A tryptophan sits on a strand of the iron-sulfur cluster assembly protein CyaY from a Betaproteobacteria bacterium, with acidic residues close by. That strand, a helix and nearby loops form the site for our binder, a nanobody. Every structure and outcome here is computed, and none is measured.

Target: MPKSVAPMIEESAFIALTDRVLDTIGAALDASESDLDWSENDGVLTIECADGSRIIVNRHMPNRELWVAAKSGGFHFRAEGGAWRDTKSGEELATALERLLQTQGGVVVHLPPLPVGKST

Starting nanobody: EVQLLESGGGEVQPGGSLRLSCAASGFTVSSAFMHWYRQAPGKQREWVSTIFGDGFIMYAESVKGRFTISRDNAKNTLYLQMSSLRAEDTAVYYCARTGSSSRGKAVWGQGTLVTVKP

Computed backbone of the complex, before any changes:
């Protein structure tokens, strides 16, 4: 924080924030009635789809982003204005993941609100 | 063995209150991400609230201001204090600990039924 000329969240705070996000996604997958395989390790959440493809959500430290890789493409999300927004389309992250889980994963998963800021 | 056991469910009138408990064994609640979910008949399981290991708390919009999640680390127990209950709050309530994979250490309780009489 002390050398912040740019408005970037501190590394440890970003790790904590994104750990909460990935954990929230994992818990929602586990709570769903679908049997998708998933795992989370060291800032990378991997979801195995029935067709053998994957949806991957990973922390990107240099840009302070969450990145999503899917069959349809790569998406980058930034926490701004109370939401995780796709840096190109503005789509909210939970909405994007629900869409990808449906279109690529063939499952309906309802995601809770994803944490967007520091603990208050 | 890691286990979660919910209790405190029952029948209540609209506007009433209940406190649900979730006794944990085999792990420490303060070191884990802990959740309440609920499932009404014929519906998908719905997220209610989360308390993270560092004490950060989130609520579903539908329960914000009426429900309070908390934990007692000495008793290794998670709580959900429910107030101003409504008919739409009728559900089986589950506590859960998040795991790191679909085959990992995620643990769910058996659930406790809350019925809000019409």

Numbering runs sequentially along each chain, not by an antibody scheme. Residues belong to the binder unless marked as the target's. Each round is compared with the working design, the best so far.

If the F33L variant were made, would it lose grip on the target?

Result: No, its predicted grip tightens, and F33L is carried forward. Either side chain at this CDR1 position rests against target D23, while CDR3's A106 gains contact with target D30. The smaller leucine may fit the helix more comfortably.

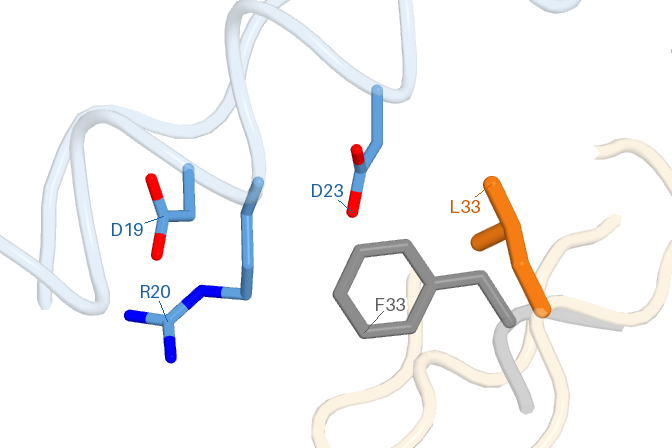
F33L near target R20 and D23, with the old side chain gray, the new one orange and target residues blue. Here and below, any dashes link polar atoms that lie close in one sampled model; the description keeps to bonds found in a majority of the models.

What binding outcome should we expect from F56E with A106H?

Result: Likely much impaired. In CDR2, F56 lies against target R20 and G117, whereas glutamate keeps only R20 and forms no salt bridge. Position 106 still meets target D30. Lost aromatic surface is plausible as a cause, but neither substitution is isolated.

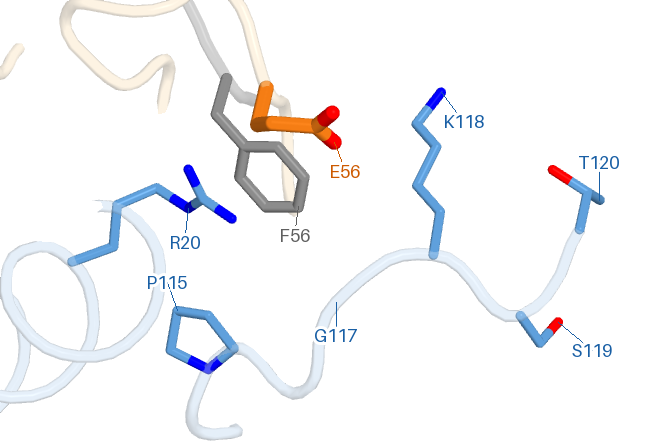
F56E near target R20, G117 and S119.

Does F52L with A106H enhance binding?

Result: No, predicted binding falls sharply. CDR2's F52 had nestled against target R20 and P115, and A106 against target D30. The variant cannot be placed reliably, so we have no new contacts to interpret.

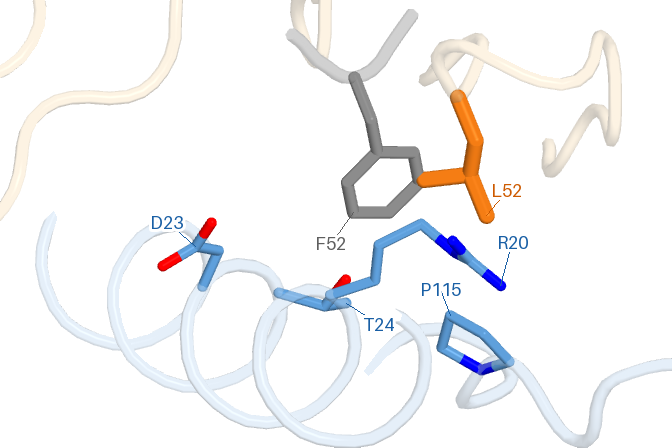
F52L near target R20 and P115.

Is D54Y going to bind the target worse?

Result: Yes, it is predicted to. This CDR2 aspartate forms a salt bridge with target R20, which tyrosine only grazes. F52 and M58 also lose target P115 and P113, respectively, suggesting that the charge pair steadies its neighbours.

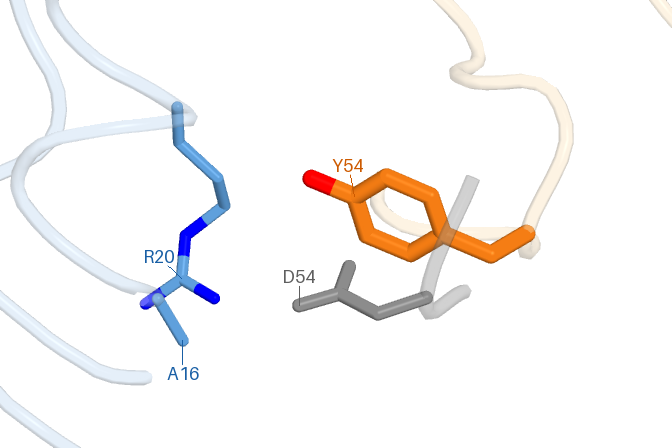
D54Y near target A16 and R20.

What's the binding verdict on F52D?

Result: Unfavorable, with much weaker predicted binding. Aspartate gains a salt bridge to target R20 but gives up the ring's packing against target R20 and P115. Charge apparently cannot replace that broad nonpolar surface.

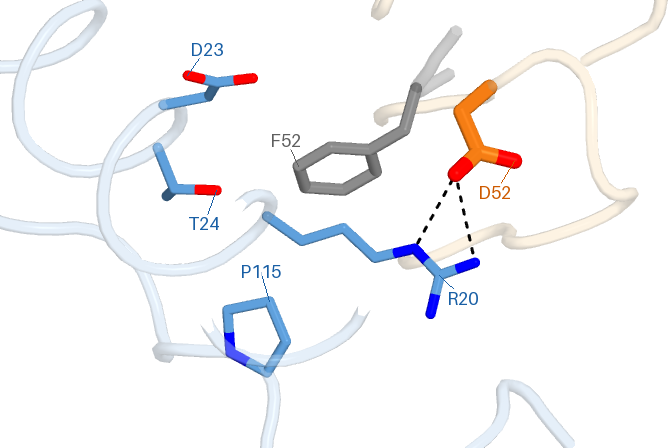
F52D near target R20 and P115.

Would T98N loosen the binder's grip?

Result: Yes, the modelled grip loosens greatly. This CDR3 position still touches target A27, but S100 and S102 lose their backbone pairing with target E40 and W38. Threonine's compact, branched shape may help position the loop against the strand.

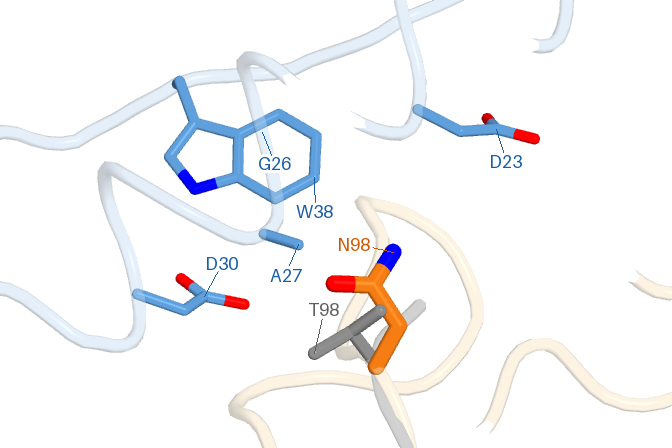
T98N near target D23, A27 and D30.

What should we expect from F52Q with T98I?

Result: Binding is likely much impaired. Glutamine trades ring packing for a hydrogen bond to target R20, and isoleucine touches target D23 as well as A27. The binder shifts, and CDR3 loses contacts with target D37, S39 and E40. Either substitution could be responsible.

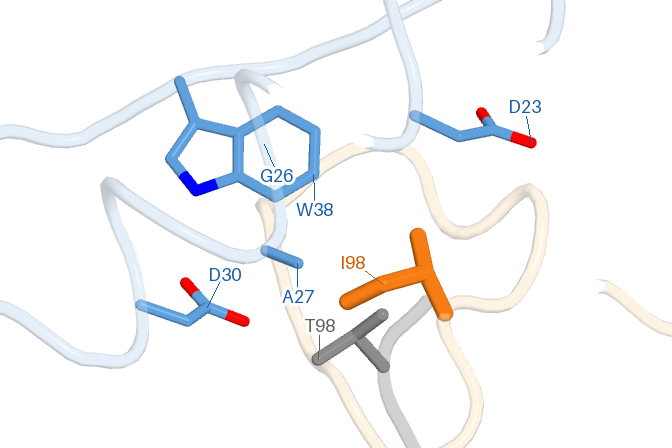
T98I near target D23, A27 and D30.

Does S100Y enhance binding?

Result: No, predicted binding is about the same, so the working design keeps serine. Tyrosine at this CDR3 position leans on target D23, perhaps offsetting the loss of the backbone bond to target E40 and some packing elsewhere.

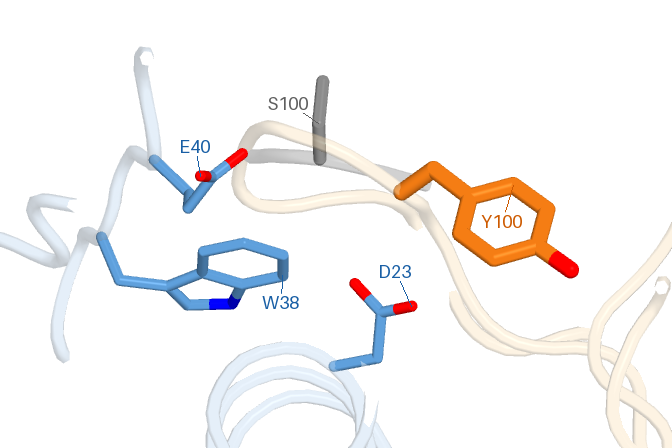
S100Y near target D23, W38 and E40.

Is F52S with D54G going to bind worse?

Result: Yes, far worse in the prediction. No trustworthy arrangement of the complex emerges. Removing both the ring and the charge that held target R20 is a reasonable explanation.

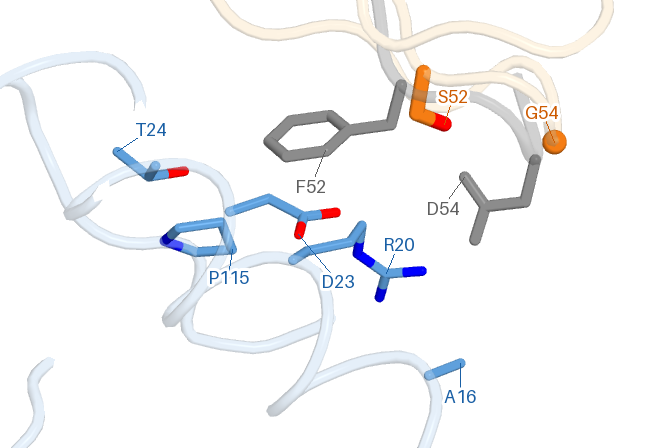
F52S and D54G laid onto the earlier pose, near target R20 and P115.

What's the verdict on T98A?

Result: Unfavorable, with weaker computed binding. Alanine hardly reaches target A27, where threonine sat snugly. Despite new contacts, including a salt bridge from K105 to target D30, S100 and S102 lose their backbone pairing. This again suggests that T98 supports the loop.

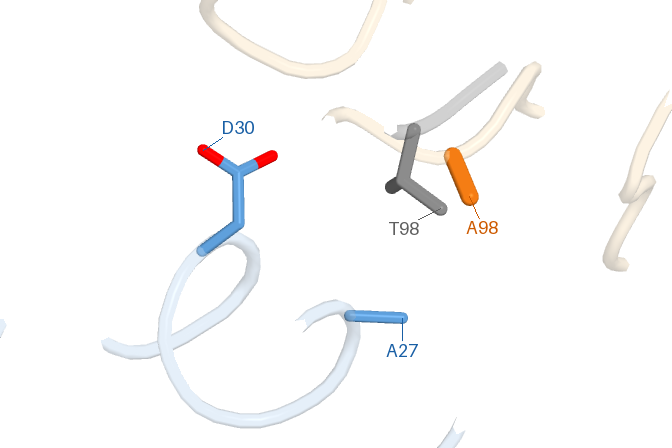
T98A near target A27 and D30.

Would S101H with S102K cost the binder its grip?

Result: No, the predicted grip tightens, and both CDR3 substitutions join the working design. S101 had touched target S39, while histidine hydrogen-bonds to target E40, including backbone to backbone. Position 102 moves from target D37 and W38 to S39. R103 takes over the backbone pairing with target W38 and forms a salt bridge with target D35.

The loop thus seems to slide along the strand by one residue, bringing arginine to an acidic patch. We cannot credit either substitution alone.

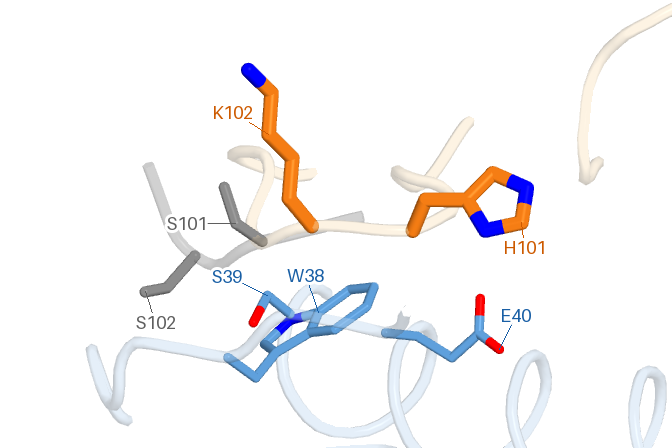
S101H and S102K near target W38, S39 and E40, with the old binder laid onto the new pose.

What outcome do we expect from H35N with D54G?

Result: Binding is likely much impaired. CDR1's H35 only brushed target A27, D54 paired with target R20, and neither replacement holds a lasting contact. The missing salt bridge probably matters, as with D54Y, though H35N may add to the cost.

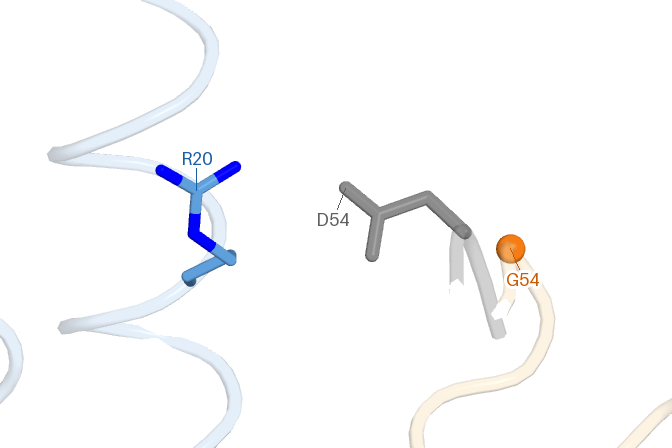
D54G near target R20.

Does K102S with R103T enhance binding?

Result: No, it reduces predicted binding. Serine keeps lysine's contact with target S39, but threonine lets go of target D35, D37 and W38. Backbone bonds from H101 and G104 also disappear. The contacts point toward R103T without isolating it.

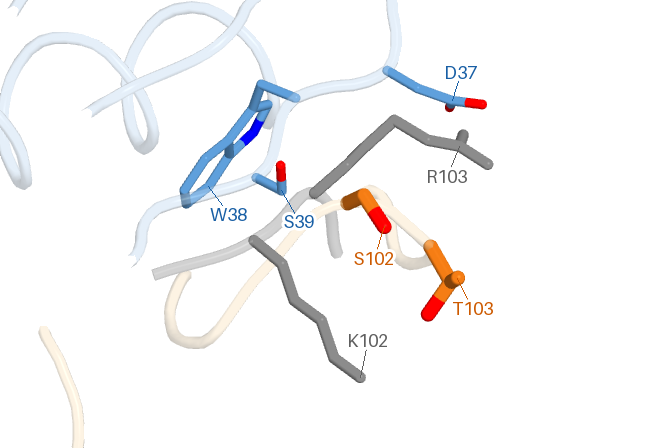
K102S and R103T near target D37, W38 and S39, with the old binder laid onto the new pose.

Is T98D going to bind worse?

Result: Yes, it is expected to bind far worse. Threonine touches target A27 and D30. Aspartate keeps the former but brings negative charge close to the latter, while K102 and R103 lose packing on the strand. Repulsion probably compounds the cost of losing threonine's shape.

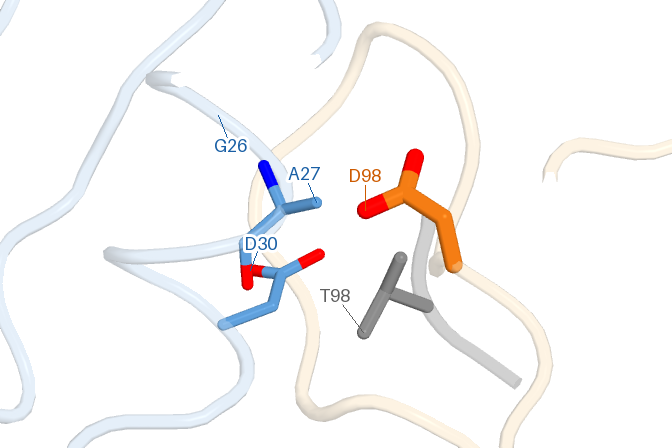
T98D near target A27 and D30.

What's the verdict on S100Y with R103N?

Result: Unfavorable, with weaker predicted binding. Tyrosine settles against target D23, which serine only skimmed. Asparagine keeps the backbone pairing with target W38 and hydrogen-bonds to target D37, but loses the salt bridge to target D35. Since S100Y was neutral earlier, albeit in a different loop arrangement, losing arginine is the likelier cause.

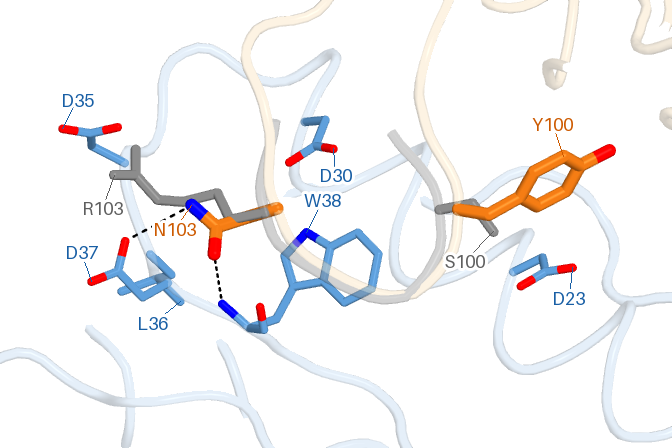
S100Y and R103N near target D23, D35, D37 and W38.

Would G99Y with G104A loosen the grip?

Result: No, the modelled grip tightens, and both CDR3 substitutions are kept. G99 lightly touched target D30 and W38, and tyrosine merely grazes the latter. Alanine preserves glycine's backbone bond to target D30, while S100 gains a hydrogen bond to target D23. The contacts explain little, though replacing glycines may stiffen the loop.

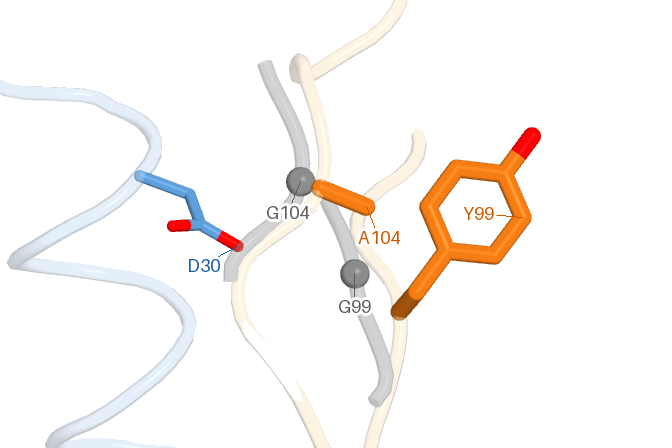
G99Y and G104A near target D30.

What should we expect from R103T alone?

Result: Binding is likely much impaired. Arginine lay across target D35, D37 and W38, whereas threonine finds no stable partner. H101 and A104 lose their backbone bonds, and a new salt bridge from K102 to target D30 does not compensate. R103 appears to anchor the loop.

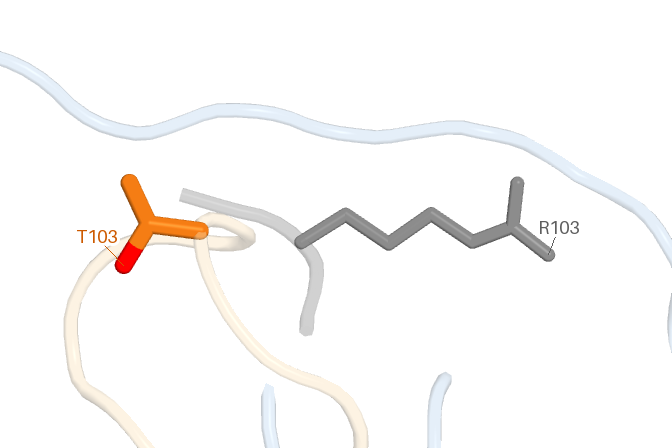
R103T, with the old binder laid onto the new pose and no target residue near enough to draw.

Does F56R with A106L enhance binding?

Result: No, predicted binding drops steeply. F56 had covered target R20, K118 and S119, while A106 scarcely met target D30. The variant's position is too uncertain to read contacts from, so repulsion between the new arginine and that basic patch remains a guess.

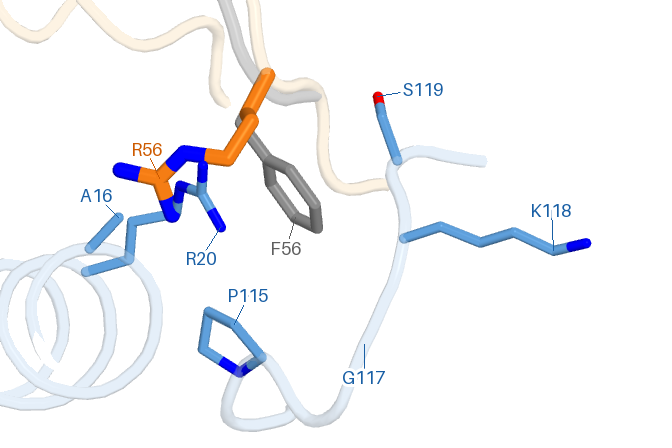
F56R laid onto the earlier pose, near target R20, K118 and S119.

The best design overall carries F33L, G99Y, S101H, S102K and G104A. It is predicted to bind far better than the start, with a confidently modelled interface.

Final nanobody: EVQLLESGGGEVQPGGSLRLSCAASGFTVSSALMHWYRQAPGKQREWVSTIFGDGFIMYAESVKGRFTISRDNAKNTLYLQMSSLRAEDTAVYYCARTYSHKRAKAVWGQGTLVTVKP

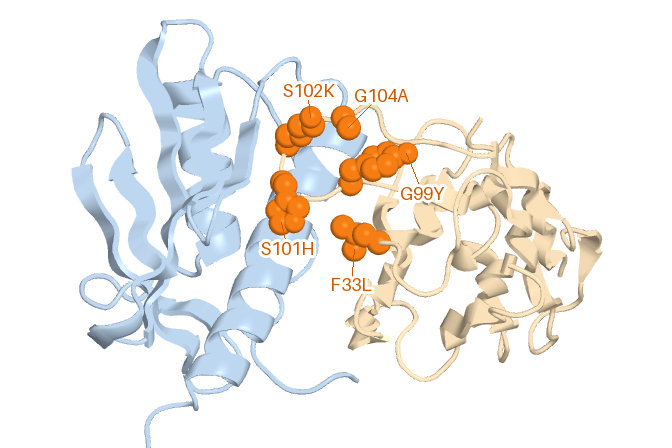
The final complex, with the target pale blue, the binder pale orange and substituted side chains as orange spheres.

So what does this target want? Around target R20, the predictions favor an aromatic ring at 52, a negative charge at 54 and probably a ring at 56, though that position changes only alongside another. Against the helix, they favor leucine over phenylalanine at 33, and threonine at 98. W47 and M58 cover the target's prolines, and Y37 and W108 meet target A31, but these positions go untested.

Along the strand, the predictions favor a CDR3 that pairs its backbone with target W38 and E40, using H101 and K102 together and a long, positive R103 reaching toward target D35. Y99 and A104 also help as a pair. They argue against trading ring packing for charge at 52, removing the acid at 54, shortening R103, or replacing T98, especially with asparagine or aspartate.